The target is a DUF5082 domain-containing protein from Lactococcus, and the sequence used may be just one domain of it. The site was a helical surface combining hydrophobic side chains with charged and polar ones.

Target sequence: MEITREEYKKIIEDMLKSLQANKVDVCQKKIGIQSKIDGLLYQRNRFTQNAETIDFLDKNISFINSLDLSELEDWQKASWDENIQQVQAIKPELLDVRNDIEQKLKQHWQELKTADDILQKLDAVIDEYLVLLRK

Starting nanobody (VHH): QVQLQESGGGLVQAGGSLRLSCTYSGQTFDIFRLGWFRQAPGKERETVATIIWLTEKAQYADAVKGRFTISRDNAKDTVYLEMNSLKPEDTAVYYCASMTLSRGRLVVENWGQGTQVTVSS

The two are predicted to dock like this:
Amino acid sequence: MEITREEYKKIIEDMLKSLQANKVDVCQKKIGIQSKIDGLLYQRNRFTQNAETIDFLDKNISFINSLDLSELEDWQKASWDENIQQVQAIKPELLDVRNDIEQKLKQHWQELKTADDILQKLDAVIDEYLVLLRK
Amino acid sequence: QVQLQESGGGLVQAGGSLRLSCTYSGQTFDIFRLGWFRQAPGKERETVATIIWLTEKAQYADAVKGRFTISRDNAKDTVYLEMNSLKPEDTAVYYCASMTLSRGRLVVENWGQGTQVTVSS
């Protein structure tokens, strides 16, 4: 079946609208992925410093225990012991959180790369269809 | 800051089950742990169950292990406490709380208003 010149142009214009809508969708997905990355980078910086504090305490616990604490009241000594126990208990959780953040960042960076590759392909196809319309 | 709102409390017979919900809103980027505490009349508030915000790994008080389950539904911005095999000693006001790290120490940053759970014989 033969199509008219106007029908041919309409088909190309409808395809361009679809391709440009797909491009908008991919750009919107990229914004969401970047927001997740920004949150993870904030959390990585905030929580990594606490792991270093725990490593400092672990390395210096025998030195701290050698300090004369005889002027502290019993409730102060118990509070000190509980604080040290809480800090040491948190260390494996901080390492797990750091590993989880790094895995999620790697996944989201790959998702951004995939989105950029899709946008590059969409731009190339859009350019081909625009050439067809000029003829 | 995070805002926390509990729901799901009530009266239940011993051996029964309840599911508590805690809906959170606001900025969550400083949360390290989220979880449930409880306070019985005349007693100190105590930890019941918590999860690490990012990994969702759970910890439980010994008194509730095997009976309670904490979980998080990110799509609904909600943390749940499923309580099974309830005992009269589980009677308390249950609070949702968010916790952050300050200089390597876990501190409660926000409390909910609490929901009453009463377990009758």

Numbering is sequential along each chain, with no antibody scheme applied. All structures were computed, and every statement about binding rests on a prediction for the interface, with nothing measured. Each variant was made from the working design, meaning the best one so far, and compared with it.

The first variant paired T28V in CDR1 with R105P in CDR3 and ranked far lower. The binder's Thr28 had grazed target Gln43, and its Arg105 had rested against target Asn83. The variant could not be placed reliably on the target. Proline restricts the backbone and may have distorted CDR3, but neither mutation was tested alone.

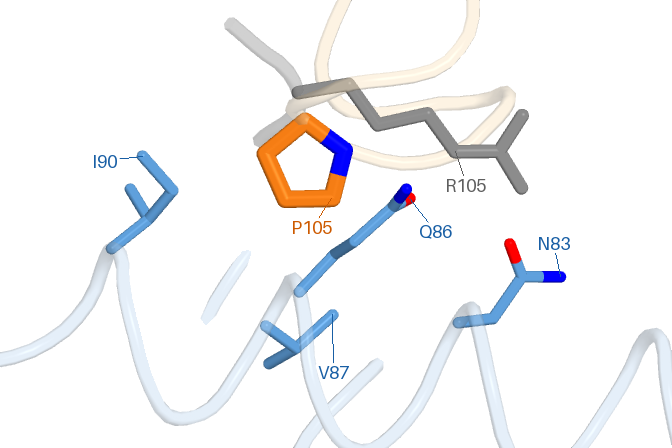
R105P beside target Asn83, Gln86, Val87 and Ile90, with the old side chain gray, the new one orange and target residues blue. Dashes in these pictures mark polar contacts in a single prediction; the description keeps to bonds found in a majority of the models.

R33K, in CDR1, was predicted to improve binding and became the working design. Arginine and lysine both formed a salt bridge with target Glu93. Lysine's smaller charged group may have fitted more comfortably, though the contacts alone did not explain the gain.

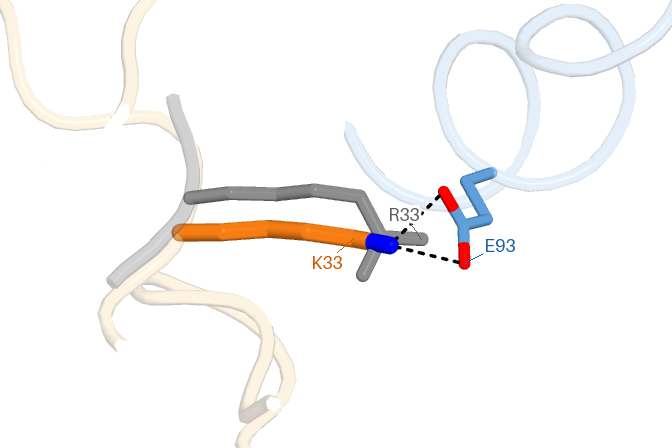
R33K with target Glu93.

With F32Q and T100P, the nanobody was much less likely to bind, by the model, and had no dependable pose. Its Phe32, in CDR1, had lain against target Phe47, Ile90, Glu93, Leu94 and Val97, while Thr100 in CDR3 had hydrogen-bonded to target Arg46. Polar glutamine probably suited that largely hydrophobic patch poorly, and proline could also have disturbed the loop.

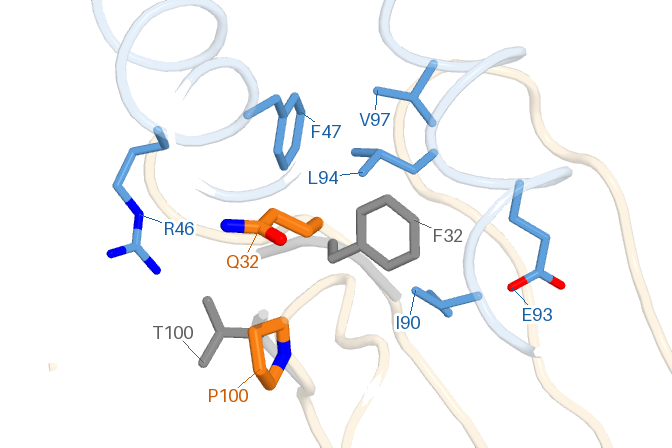
F32Q and T100P, overlaid on the earlier design's pose, near target Arg46, Phe47, Ile90, Leu94 and Val97.

R103N in CDR3 left predicted binding about the same and was not kept. The arginine's backbone had hydrogen-bonded to target Asn50, whereas asparagine only brushed Asn50 and Thr53. Neither that bond nor the positive charge seemed essential.

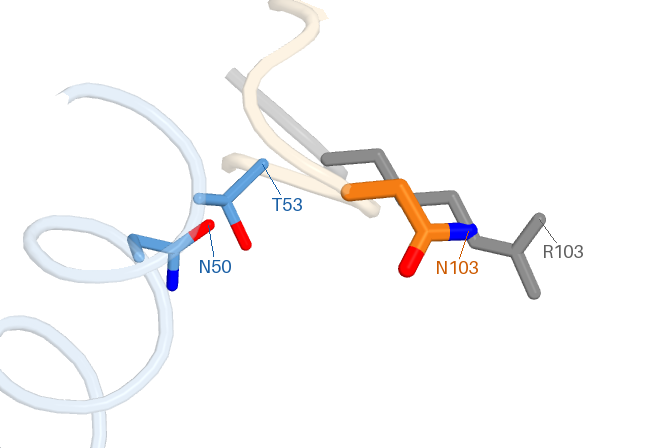
R103N next to target Asn50 and Thr53.

Combining F32D with L54I in CDR2 was expected to reduce affinity sharply. Besides giving up the Phe32 ring, this replaced a leucine that lay against target Gln43 and Ile101 and bonded through its backbone to target Lys104. No trustworthy pose emerged. Burying aspartate among hydrophobic residues is costly, which made it the likelier cause.

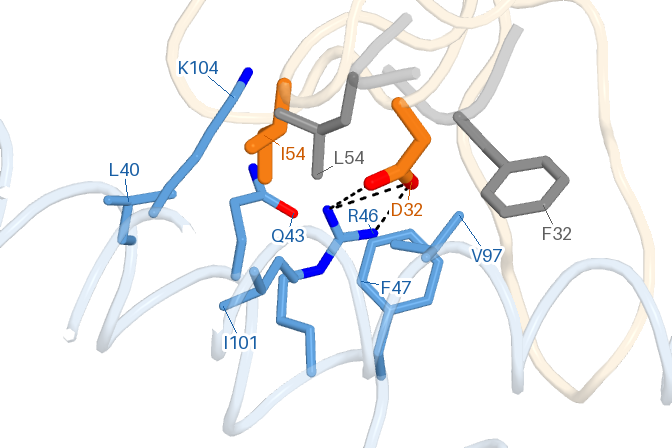
F32D and L54I among target residues including Gln43, Phe47, Val97, Ile101 and Lys104.

The variant with L54N and S102D ranked higher, and both mutations were carried forward. The binder's Asn54 kept the backbone bond to target Lys104, replaced packing against Gln43 with a hydrogen bond, and touched Val97 in place of Ile101. Position 102 in CDR3 skimmed target Asn50 before and after. The new pairing of amides was a plausible source of the gain, although it was not isolated.

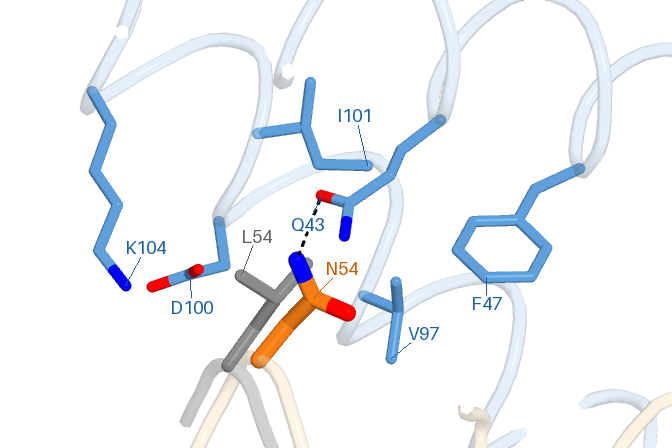
L54N with target Gln43, Val97, Ile101 and Lys104.

F29L together with T100I gave what was expected to be a stronger binder, and it became the working design. In CDR1, Leu29 sat against target Gly39 and Tyr42 as phenylalanine had. The binder's Ile100 made no lasting target contact, and the hydrogen bonds to target Arg46 from Thr100 and the Leu101 backbone both disappeared. Those bonds were evidently dispensable, but the contacts did not account for the improvement.

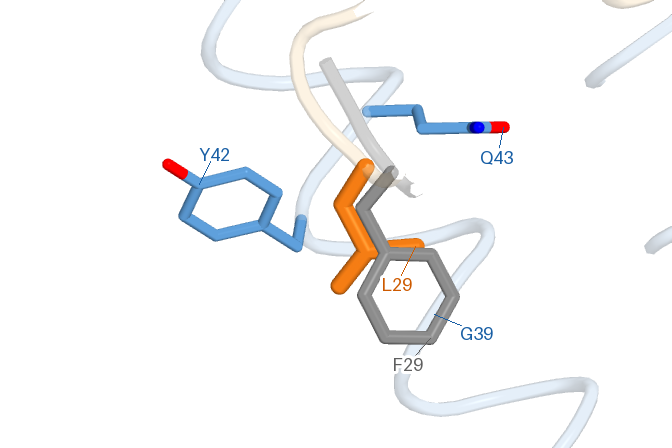
F29L against target Gly39, Tyr42 and Gln43.

L101H, alone in CDR3, was predicted to impair binding severely. Leucine had nestled against target Phe47, Asn50, Ile90 and Leu94. Histidine lost Phe47, kept the others and gained a backbone hydrogen bond to target Arg46. That bond apparently could not make up for putting a polar ring into a hydrophobic patch.

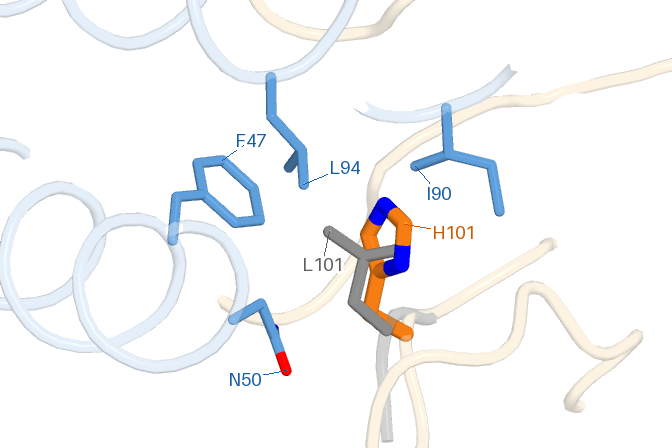
L101H among target Phe47, Asn50, Ile90 and Leu94.

D30E plus R105Y ranked about level, so the working design stayed. In CDR1, glutamate reproduced aspartate's hydrogen bond and packing with target Tyr42 and its salt bridge with target Arg46. The binder's Arg105 had by now only grazed target Asn83 and Gln86. Tyrosine hydrogen-bonded to Asn83 and leaned on target Leu57 and Gln86, yet the added contact brought no net predicted benefit.

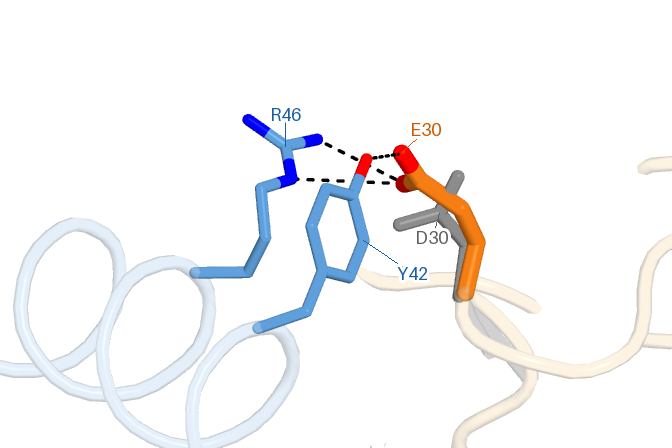
D30E facing target Tyr42 and Arg46.

D30M with T55M ranked far lower. The binder's Met30 still touched target Tyr42 and Arg46 but lacked the hydrogen bond and salt bridge. In CDR2, Met55 added target Asp96 to threonine's contacts with target Val97 and Asp100. Elsewhere, the binder's Phe32 regained contact with target Ile90, and its Asn54 lost Val97. Removing the acid opposite Arg46 seemed the likeliest cause, though Met55 may have contributed.

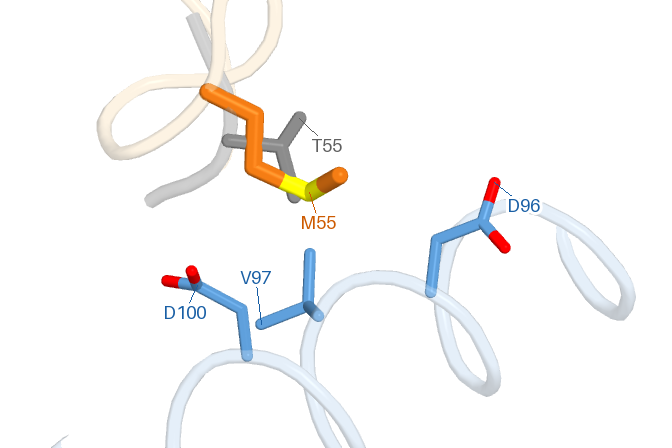
T55M beside target Asp96, Val97 and Asp100.

I31Y in CDR1 and W53S in CDR2 made binding much less likely, by the model. Position 31 had only marginal contact with target Phe47 either way, and serine lost tryptophan's light touch on target Gln43. The binder's Leu101 also came away from target Leu94. Such small changes hardly explained the drop, so these residues may have been supporting the loops' shape.

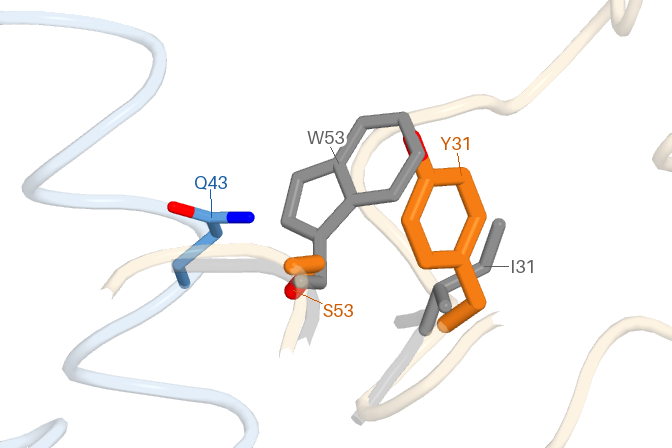
I31Y and W53S with target Gln43.

Next came L29V and F32W, which were expected to reduce affinity. The shorter Val29 kept target Tyr42 but lost Gly39. Trp32 retained phenylalanine's contacts and added a hydrogen bond to target Glu93. The binder's Thr55 picked up target Asp96, and its Gly104 backbone bonded to target Gln86, but its Leu101 and Leu106 lost target Leu94 and Ile90, respectively. The larger ring may have crowded CDR3 off the hydrophobic patch.

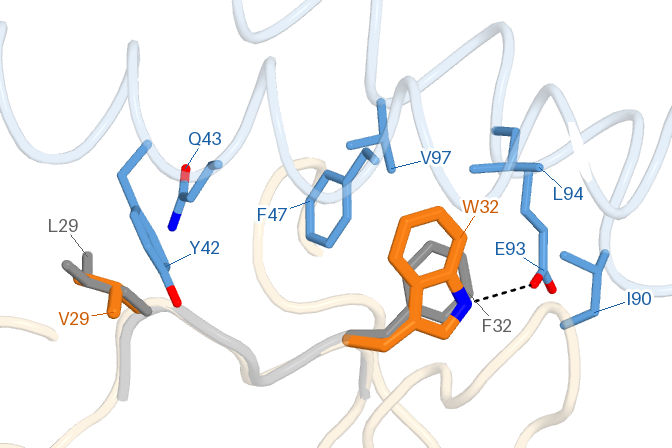
L29V and F32W with target Tyr42, Phe47, Glu93, Leu94 and Val97.

The L101A and D102N variant was expected to be a weaker binder. Both new residues made backbone hydrogen bonds to target Asn50, but alanine no longer reached target Phe47, Ile90 or Leu94. The binder's Leu106 lost Ile90 as well. The lost hydrophobic contact probably outweighed the new bonds.

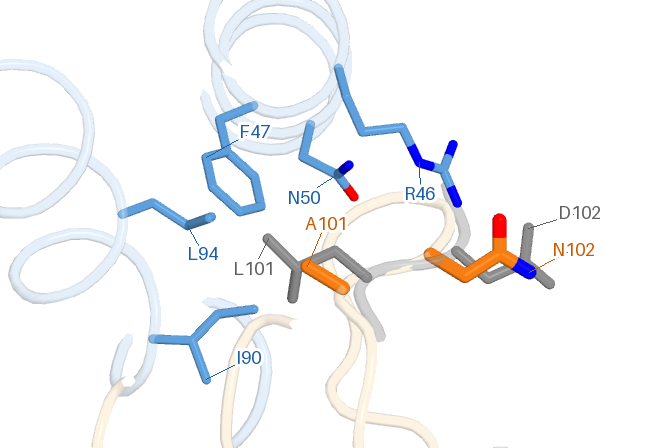
L101A and D102N near target Phe47, Asn50, Ile90 and Leu94.

L101V with L106Q, both in CDR3, also ranked lower. Valine kept target Asn50, Ile90 and Leu94 but fell short of Phe47. The binder's Leu106 had packed against Ile90 and made a backbone bond to target Gln86, whereas glutamine merely brushed Ile90 and Glu93. Its Phe32 also lost target Val97. Either mutation could have loosened the packing.

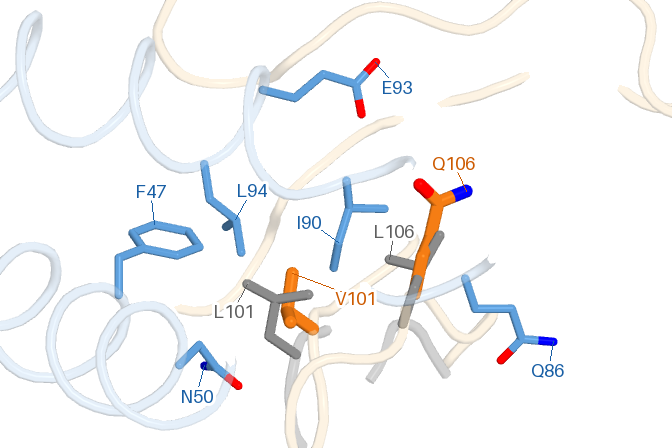
L101V and L106Q with target Phe47, Gln86, Ile90 and Leu94.

For D30I and F32E, the model predicted greatly impaired binding and found no convincing pose. Isoleucine could not supply Asp30's polar bonds to target Tyr42 and Arg46. Glutamate replaced the ring that had covered target Phe47, Leu94 and Val97, adding a negative charge near target Glu93. Either mismatch might have been enough.

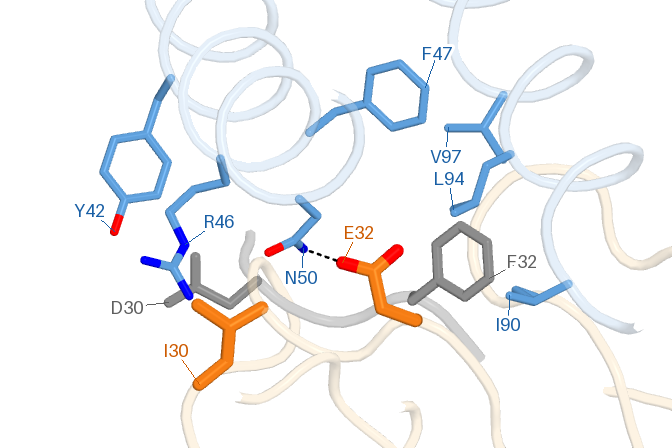
D30I and F32E near target Tyr42, Arg46, Phe47, Leu94 and Val97.

I31L and R103Q made little difference to expected affinity and were not adopted. Leucine grazed target Phe47 just as isoleucine had. Glutamine gave up the backbone bond to target Asn50 and lightly touched Asn50, Thr53 and Leu57, while the binder's Leu29 gained a backbone bond to target Gln43. Position 103 again looked tolerant.

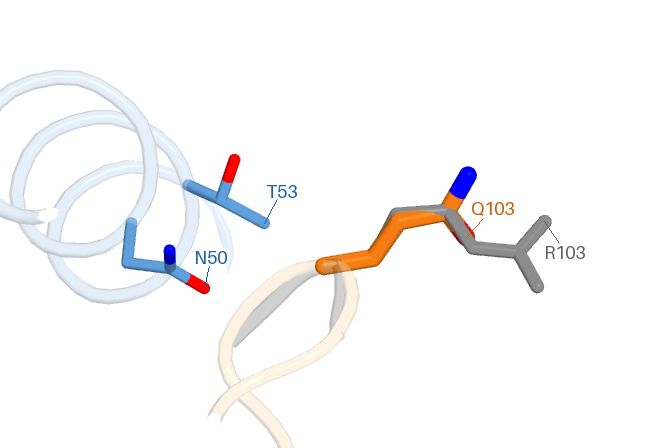
R103Q beside target Asn50 and Thr53.

A variant carrying K33H and D102Q ranked far lower. The binder's Lys33 had formed a salt bridge with target Glu93, while its Asp102 had only skimmed target Asn50. The model could not settle on a pose. Histidine is shorter and mostly uncharged at neutral pH, so losing the salt bridge was the more plausible explanation.

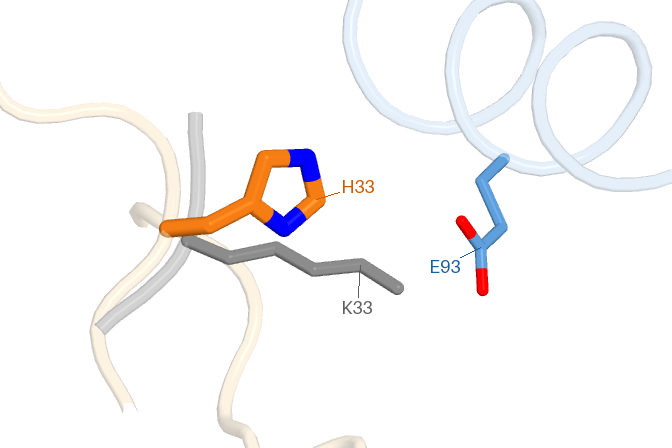
K33H, overlaid on the earlier design's pose, with target Glu93.

L101R with G104S was predicted to impair binding. Arginine gained a salt bridge to target Glu93 and a backbone bond to Arg46, and kept Asn50, but left Phe47, Ile90 and Leu94. Serine lost the binder glycine's backbone bond to Asn50 and only grazed target Gln86 and Ile90. The binder's Asp30 packed more against Arg46, while its Leu106 lost Ile90. New polar bonds again seemed a poor trade for hydrophobic contact.

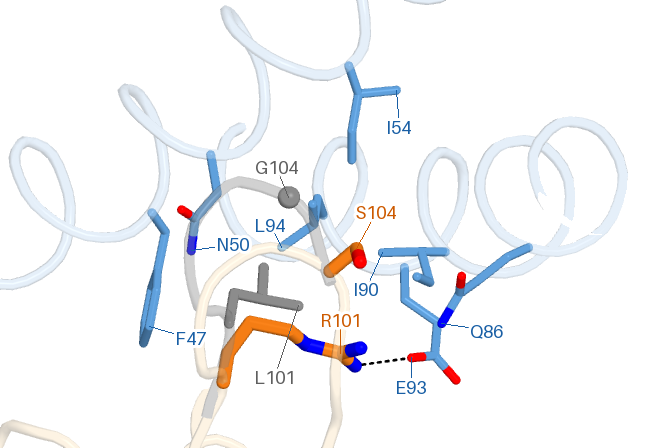
L101R and G104S among target Phe47, Asn50, Gln86, Ile90, Glu93 and Leu94.

The best design overall carried F29L, R33K, L54N, T100I and S102D. It ranked far higher than the starting nanobody, and its predicted interface was moderately confident.

Final sequence: QVQLQESGGGLVQAGGSLRLSCTYSGQTLDIFKLGWFRQAPGKERETVATIIWNTEKAQYADAVKGRFTISRDNAKDTVYLEMNSLKPEDTAVYYCASMILDRGRLVVENWGQGTQVTVSS

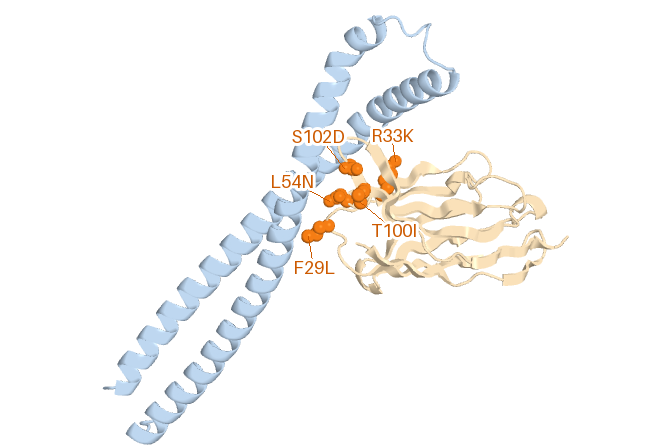
The final complex, with the target pale blue, the binder pale orange and side chains that differ from the start as orange spheres.

The predictions favor a binder that covers the target's Phe47, Ile90, Leu94 and Val97 with well-fitted hydrophobic side chains, here Phe32 and Leu101, supported by Leu106. Around that core, they favor an acid at binder position 30 for target Tyr42 and Arg46, and a positive charge at 33, preferably lysine, for target Glu93. The binder's Leu29 against target Gly39 and Tyr42, and its Asn54 bonded to target Gln43, each arrived in a higher-ranking pair of mutations. Its Lys57 and Gln59 paired with target Asp96 and Glu93 but were never varied.

Binder positions 103 and 105 appeared to have some freedom. The predictions argue against polar or charged residues at 32 and 101, shrinking 101, or removing the charges at 30 and 33. They also suggest caution with tryptophan at 32, proline in CDR3 and drastic changes at 31 and 53, although most of these warnings come from paired mutations. Extra hydrogen bonds did not raise predicted affinity in any variant that gave up hydrophobic contact at position 101.